Editing a minibinder against inosine-5-monophosphate dehydrogenase

The target sequence, from an alphaproteobacterial inosine-5-monophosphate dehydrogenase: MTVRHILDTKGRDVLTATQTATVHDVARTLAEKKVGALVLLGPDGRLAGIVSERDVVRVIARSGVDSLSQTIDEVMTLKVTTCTQDTTVDEAMELMTNGRFRHLPVIENERVVGVVSIGDVVKQRIETVEREASEMRDYISAG

The starting binder, 80 residues long: RKMTEKEMMKKAKKKYKKLDDEEKRGLKIIGSYDDKSLSKEERGVLKKLFAMLLIDEDDDDEDVYFFYAENFDDIIRLLQ

Co-folded model of the target and the binder:
């Protein structure tokens, strides 16, 4: 079971902004679109980072509300860990847990093709466990 | 079936306790500003963003979102 299955199930829509968008622009987009994370692209259209509502709150905690007028790349280090569609669900979960991030961009051919959240990964793990338990019950009952 | 305001406040309090210290500090800063410190538009955006942080990722209830956004000031006072 891989990230490809998650994207096939949840969809592949990705909201983006440039890495030079202001903190205010990022916050507005997150709130208006009700998305947990926004993918930041560089001038070449390639992944430059990812920012969440938690990141905006943390920027305000560190730098105050004056940061709203600054560009996102001026006020935070844009760190991003990525995966591929062939990354297993268990690998994705381990990456997010060890790195303490909640969103994982999915890269194919140097482009973002989707984003998975920790909630997506947990949901898939639960569905897998439930299916395996149901199959075991059916196997035992057939005996 | 609709969640009551009391139930929504209880969920907000539970979620707030799970936030880390930096997240809590950021929310306190947002909650302490008045119209003189932020534009009305800026404060509106931050209130909506705050509402998203208090909602569980698996609980995509639009009524809960609007309740937290509309009652931001009251919620922040009660959480502190």
């Amino acid at each position: 079971m891989t990230v490809r299955h998650i994207l096939d199930t949840k969809g592949r829509d990705v909201l983006t902004a440039t890495q030079t968008a202001t903190v205010h622009d990022v916050a507005r987009t997150l709130a208006e679109k009700k998305v947990g994370a926004l993918v930041l692209l560089g001038p070449d259209g390639r992944l430059a980072g990812i920012v969440s509502e938690r990141d905006v709150v943390r920027v305000i905690a560190r730098s105050g509300v004056d940061s709203l007028s600054q560009t996102i790349d001026e006020v935070m280090t844009l760190k991003v860990t990525t995966c591929t569609q062939d990354t297993t669900v268990d690998e994705a979960m381990e990456l997010m847990t060890n790195g303490r991030f909640r969103h994982l961009p999915v890269i194919e051919n140097e482009r973002v093709v989707g984003v998975v959240s920790i909630g997506d990964v947990v949901k898939q793990r639960i569905e897998t466990v439930e299916r395996e338990a149901s199959e075991m019950r059916d196997y035992i009952s057939a005996g | 079936r609709k969640m009551t305001e009391k139930e929504m406040m209880k969920k907000a309090k539970k979620k707030y306790k799970k936030l880390d210290d930096e997240e809590k500090r950021g929310l306190k800063i947002i909650g302490s500003y008045d119209d003189k410190s932020l534009s009305k538009e800026e404060r509106g955006v931050l209130k909506k963003l705050f509402a998203m942080l208090l909602i569980d990722e698996d609980d995509d209830d639009e009524d809960v979102y609007f309740f937290y956004a509309e009652n931001f000031d009251d919620i922040i006072r009660l959480l502190q």

The target's site is largely helical, with nonpolar residues such as Ala27, Leu30, Val57 and Ile60 alongside charged ones such as Lys34, Glu53, Arg54 and Arg58. The binder meets it mainly through its second and third helices.

Every structure and outcome here is computed, and none is measured. Each trial edits one binder residue and is compared with the baseline, the best design so far, which changes only where stated.

1. In the binder's third helix, Glu42 rests against the target's His24 and Leu68. What follows from changing glutamate 42 to glutamine? Result: The prediction is essentially level. Gln42 keeps both contacts, suggesting that shape matters more here than charge.

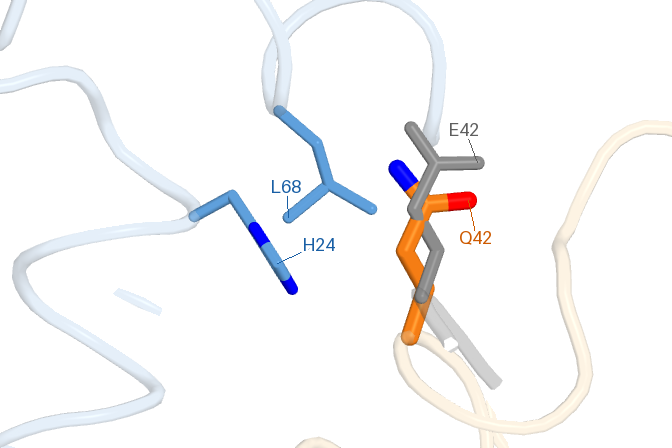
Glutamate 42 to glutamine beside His24 and Leu68, with the old side chain gray, the new one orange and target residues blue. Here and below, any dashes link polar atoms that lie close in one sampled model; the text counts only contacts that most of the models share.

2. Met52, also in the third helix, lies against the target's Leu30, Ala31 and Lys34. How does methionine 52 to glutamate fare? Result: It comes out behind in the prediction. Glu52 gives up those contacts and sits against the target's Glu53, probably trading nonpolar packing for repulsion.

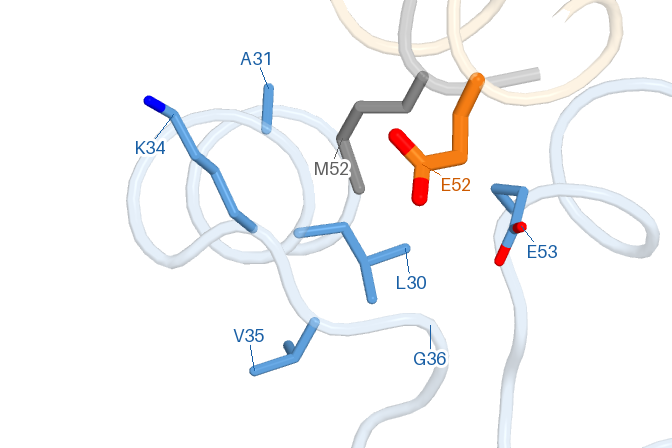
Methionine 52 to glutamate, with the target's Leu30, Ala31, Lys34 and Glu53.

3. Glu62, in the fourth helix, forms a salt bridge with the target's Lys34. What does glutamate 62 to leucine do? Result: The predicted effect is negative. Leu62 still touches Lys34, but nonpolar contact apparently cannot replace the charge pair.

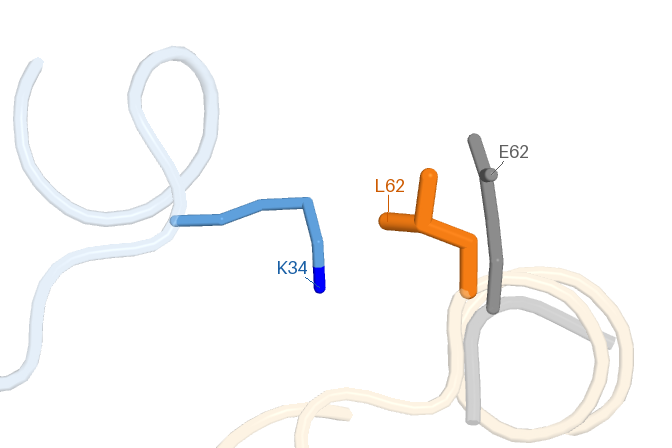
Glutamate 62 to leucine, beside the target's Lys34.

4. From the third helix, Lys48 leans on the target's Ala31. What happens with lysine 48 to tyrosine? Result: This edit falls behind in the prediction. Tyr48 only grazes Ala31, so a rigid ring may fit less well than lysine's flexible chain.

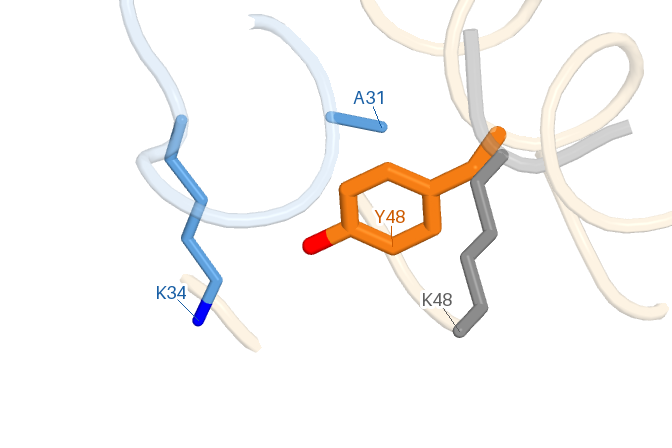
Lysine 48 to tyrosine, near the target's Ala31 and Lys34.

5. Glu22, in the second helix, touches the target's Arg58 and forms a salt bridge with its Arg62. How does glutamate 22 to glutamine compare? Result: The predicted effect is negative. Gln22 stays against Arg58 but loses Arg62. Since the side chains are similar in size, the missing charge is the likely cause.

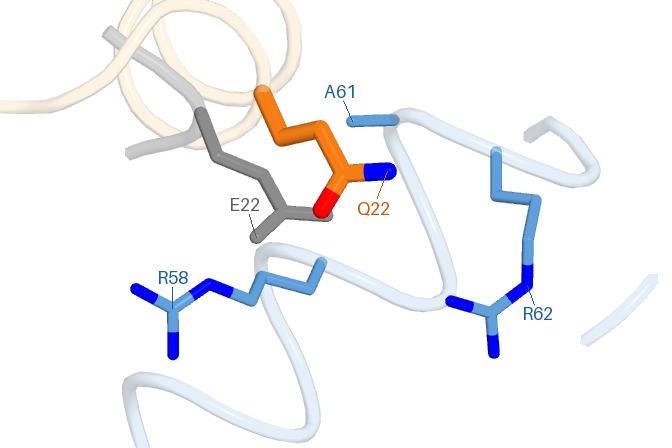
Glutamate 22 to glutamine, with the target's Arg58, Ala61 and Arg62.

6. Gly26, in the second helix, just brushes the target's Val57, Ile60 and Ala61. What comes of glycine 26 to valine? Result: The design comes out far behind in the prediction, and cannot be placed reliably on the target. The helices probably approach too closely here to admit a branched side chain.

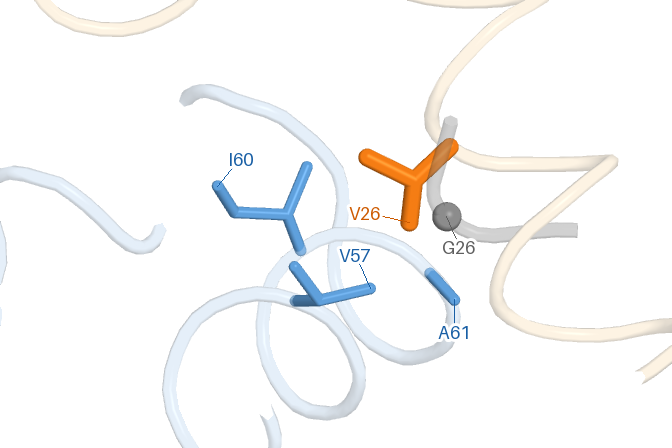
Glycine 26 to valine, facing the target's Val57, Ile60 and Ala61.

7. Glu41, in the third helix, makes a hydrogen bond to the target's His24 and a salt bridge with its Arg28. What is expected of glutamate 41 to leucine? Result: The predicted effect is negative. Leu41 holds no lasting target contact, presumably because it can form neither polar interaction.

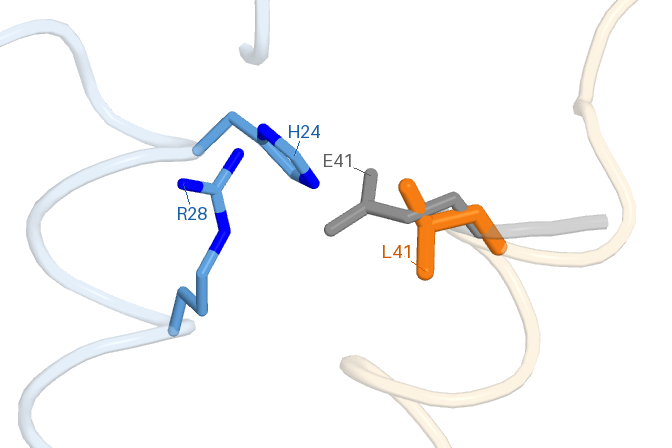
Glutamate 41 to leucine, near the target's His24 and Arg28.

8. Arg25, in the second helix, only skims the target's Ala61. What does arginine 25 to glutamine bring? Result: The prediction hardly moves. Gln25 settles against Ala61 while other contacts come and go, so this position seems to tolerate the swap.

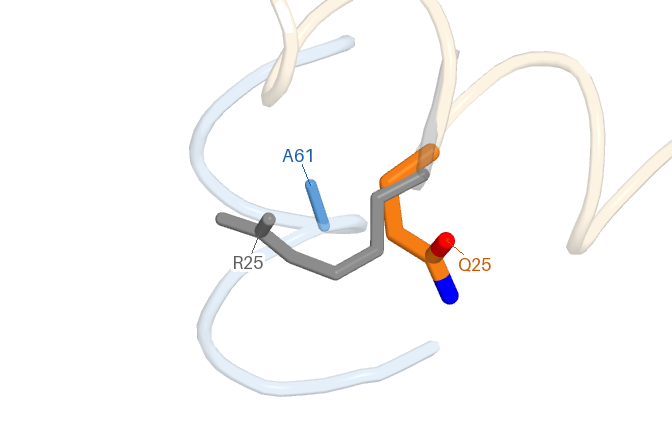
Arginine 25 to glutamine, beside the target's Ala61.

9. Leu49, in the third helix, nestles against the target's Ala27 and Val56. How does leucine 49 to phenylalanine turn out? Result: The predicted effect is strongly negative, and no dependable binding arrangement emerges. The aromatic ring is probably too bulky for this space.

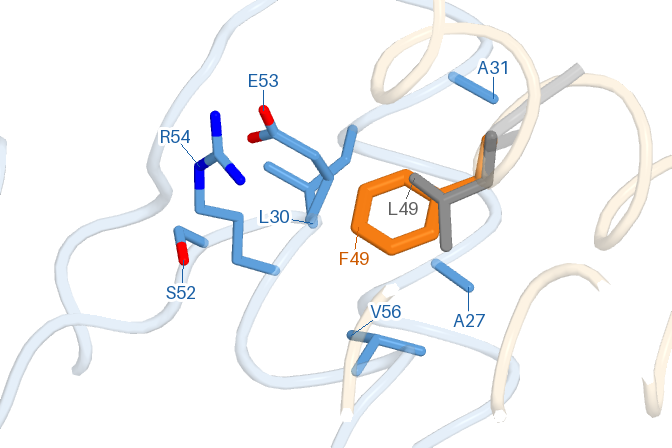
Leucine 49 to phenylalanine, overlaid on the earlier design's pose near the target's Ala27, Leu30 and Val56.

10. Lys15, in the first helix, sits near the target's Arg54 and Arg102, which share its positive charge. What about lysine 15 to arginine? Result: The predicted effect is neutral. Arg15 has the same neighbours and charge, so any repulsion likely persists.

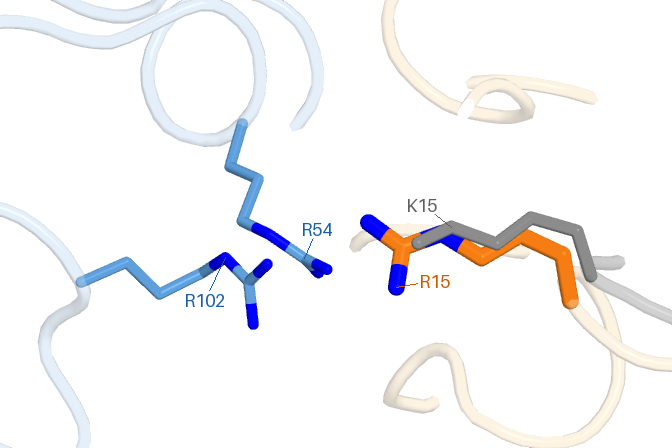
Lysine 15 to arginine, near the target's Arg54 and Arg102.

11. The baseline's Glu41 still pairs with the target's His24 and Arg28. How does glutamate 41 to histidine perform? Result: It comes out behind in the prediction. Like leucine, His41 finds no stable partner on the target, suggesting that the position needs a carboxylate more than general polarity.

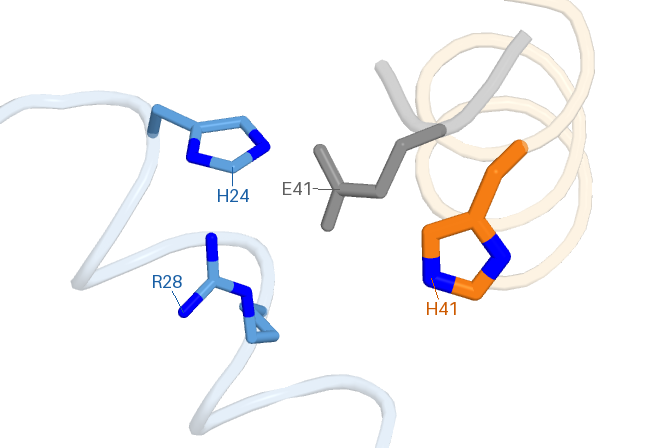
Glutamate 41 to histidine, with the target's His24 and Arg28.

12. Glu22 lies against the target's Arg58 and pairs with its Arg62. What follows from glutamate 22 to tryptophan? Result: The predicted effect is large and negative. Trp22 touches both arginines and Ala61, but the salt bridge is gone, and the binder's Lys48 and Met52 lose contacts. Bulk may compound the loss of charge seen with glutamine.

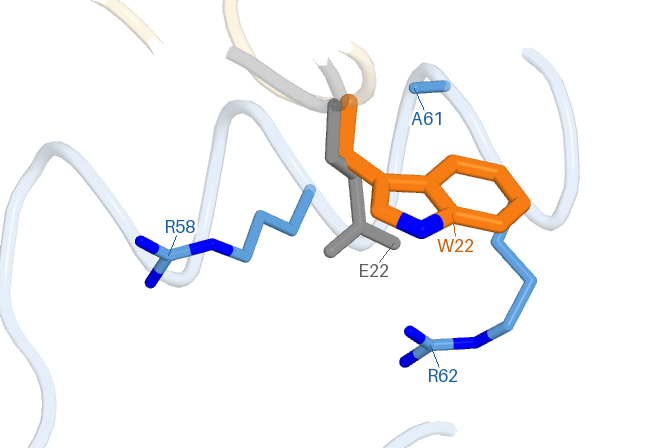
Glutamate 22 to tryptophan, against the target's Arg58, Ala61 and Arg62.

13. Arg1, at the binder's amino terminus, has no regular contact with the target. What does arginine 1 to serine do? Result: The prediction stays about even. Ser1 also lies outside the interface, which probably explains the indifference.

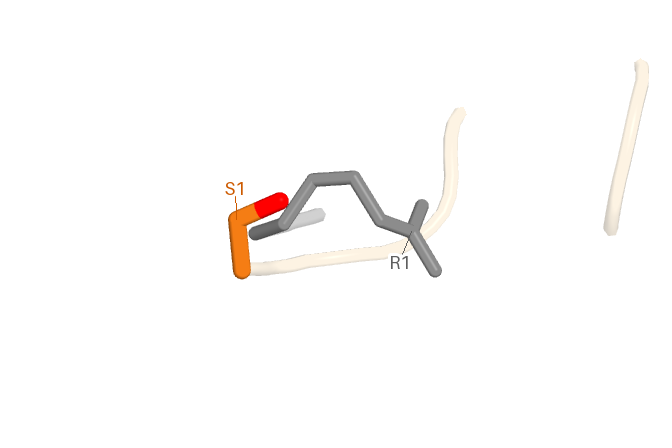
Arginine 1 to serine, with no target residue near enough to draw.

14. Leu49 still contacts the target's Ala27 and Val56. How does leucine 49 to isoleucine fare? Result: It comes out ahead in the prediction and becomes the baseline. Ile49 keeps Ala27 and exchanges Val56 for the target's Leu30 and Glu53. Branching nearer the backbone may improve the fit without phenylalanine's extra volume.

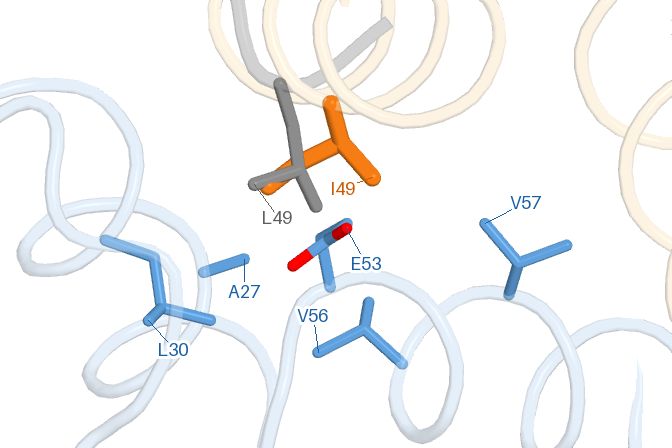
Leucine 49 to isoleucine, among the target's Ala27, Leu30, Glu53 and Val56.

15. Glu57, in the loop after the third helix, touches the target's Ile118 and forms a salt bridge with its Arg102. What happens with glutamate 57 to methionine? Result: The predicted effect is positive, and the new baseline carries both Ile49 and Met57. The methionine lies against the target's Lys34 and Val35, while the binder's Tyr65 gains a hydrogen bond to the backbone of target Ala31. These gains apparently outweigh both the lost bridge and a new approach of the binder's Asp58 to the target's Asp120.

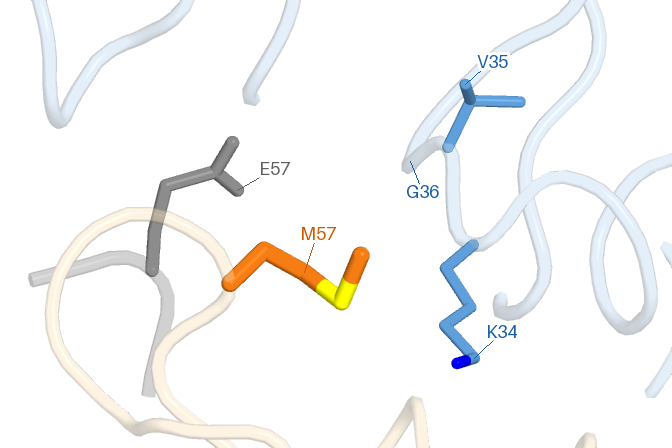
Glutamate 57 to methionine near the target's Lys34, Val35 and Gly36, with the old binder overlaid on the new pose.

16. In the same loop, Asp58 sits near the target's Asp120, another negative charge. What is the effect of aspartate 58 to glycine? Result: The design comes out behind in the prediction. Gly58 has no sustained target contact, and the hydrogen bond from the binder's Tyr65 disappears. A looser loop may cost more than relief from repulsion gains, though the contacts cannot establish this.

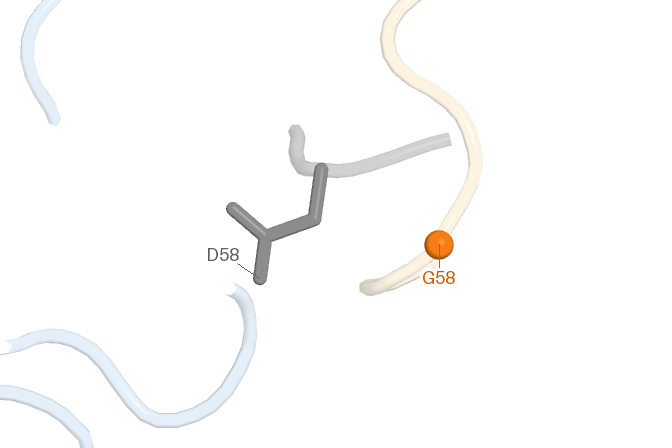
Aspartate 58 to glycine, with the old binder overlaid on the new pose and no target residue within drawing range.

17. Ile29, in the second helix, covers the target's Ile60 and Ala61. How does isoleucine 29 to arginine compare? Result: The predicted effect is sharply negative, leaving the binder's placement uncertain. A long, charged side chain likely suits this nonpolar patch poorly.

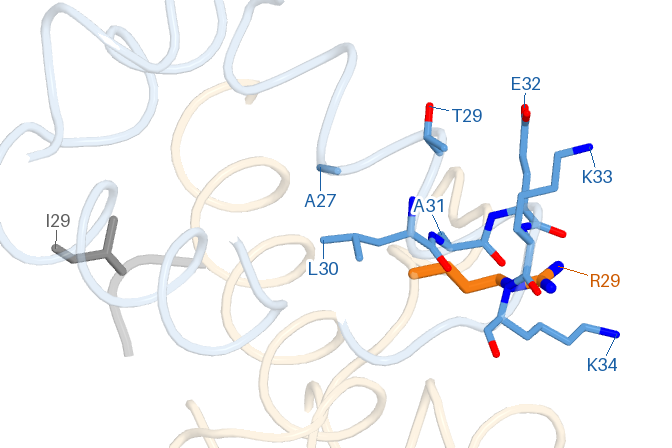
Isoleucine 29 to arginine, overlaid on the earlier design's pose, with the target's Ala27, Leu30, Ala31 and Lys34 drawn.

18. Glu23, in the second helix, forms salt bridges with the target's Arg54 and Arg58. What comes of glutamate 23 to aspartate? Result: It falls far behind in the prediction, with no trustworthy model of the complex. Aspartate keeps the charge but is one carbon shorter, so it may fail to reach the arginines.

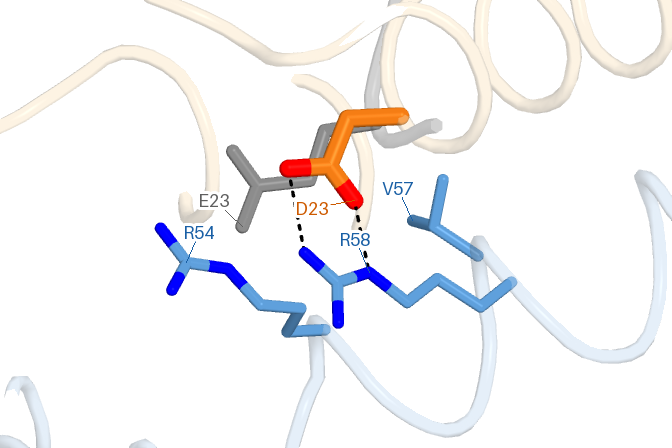
Glutamate 23 to aspartate, with the target's Arg54, Val57 and Arg58.

The best design combines leucine 49 to isoleucine with glutamate 57 to methionine. It comes out far ahead of the start in the prediction, with a confidently modelled interface.

Its sequence: RKMTEKEMMKKAKKKYKKLDDEEKRGLKIIGSYDDKSLSKEERGVLKKIFAMLLIDMDDDDEDVYFFYAENFDDIIRLLQ

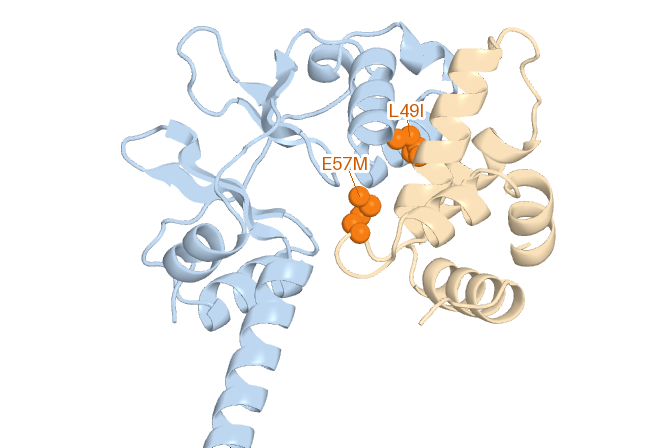
The final complex, with the target pale blue, the binder pale orange and the side chains that differ from the start as orange spheres.

For this target, the predictions favor a closely fitted nonpolar core. On the binder, that means Ile29 over the target's Ile60 and Ala61, tiny Gly26 beside it, Ile49 against target Ala27, and Met52 against target Leu30 and Ala31. In the loop, methionine at binder position 57, contacting the target's Lys34 and Val35, is preferred to glutamate.

Around that core, they favor glutamates facing the target's polar and basic residues: Glu22 toward Arg62, Glu23 toward Arg54 and Arg58, Glu41 toward His24, and Glu62 toward Lys34. Binder positions 1, 15, 25 and 42 tolerate the substitutions tried.

The predictions argue against added bulk at binder positions 22, 26, 48 and 49, charge at 29 or 52, a shorter acid at 23, glycine at 58, and removing the charge at 22, 41 or 62.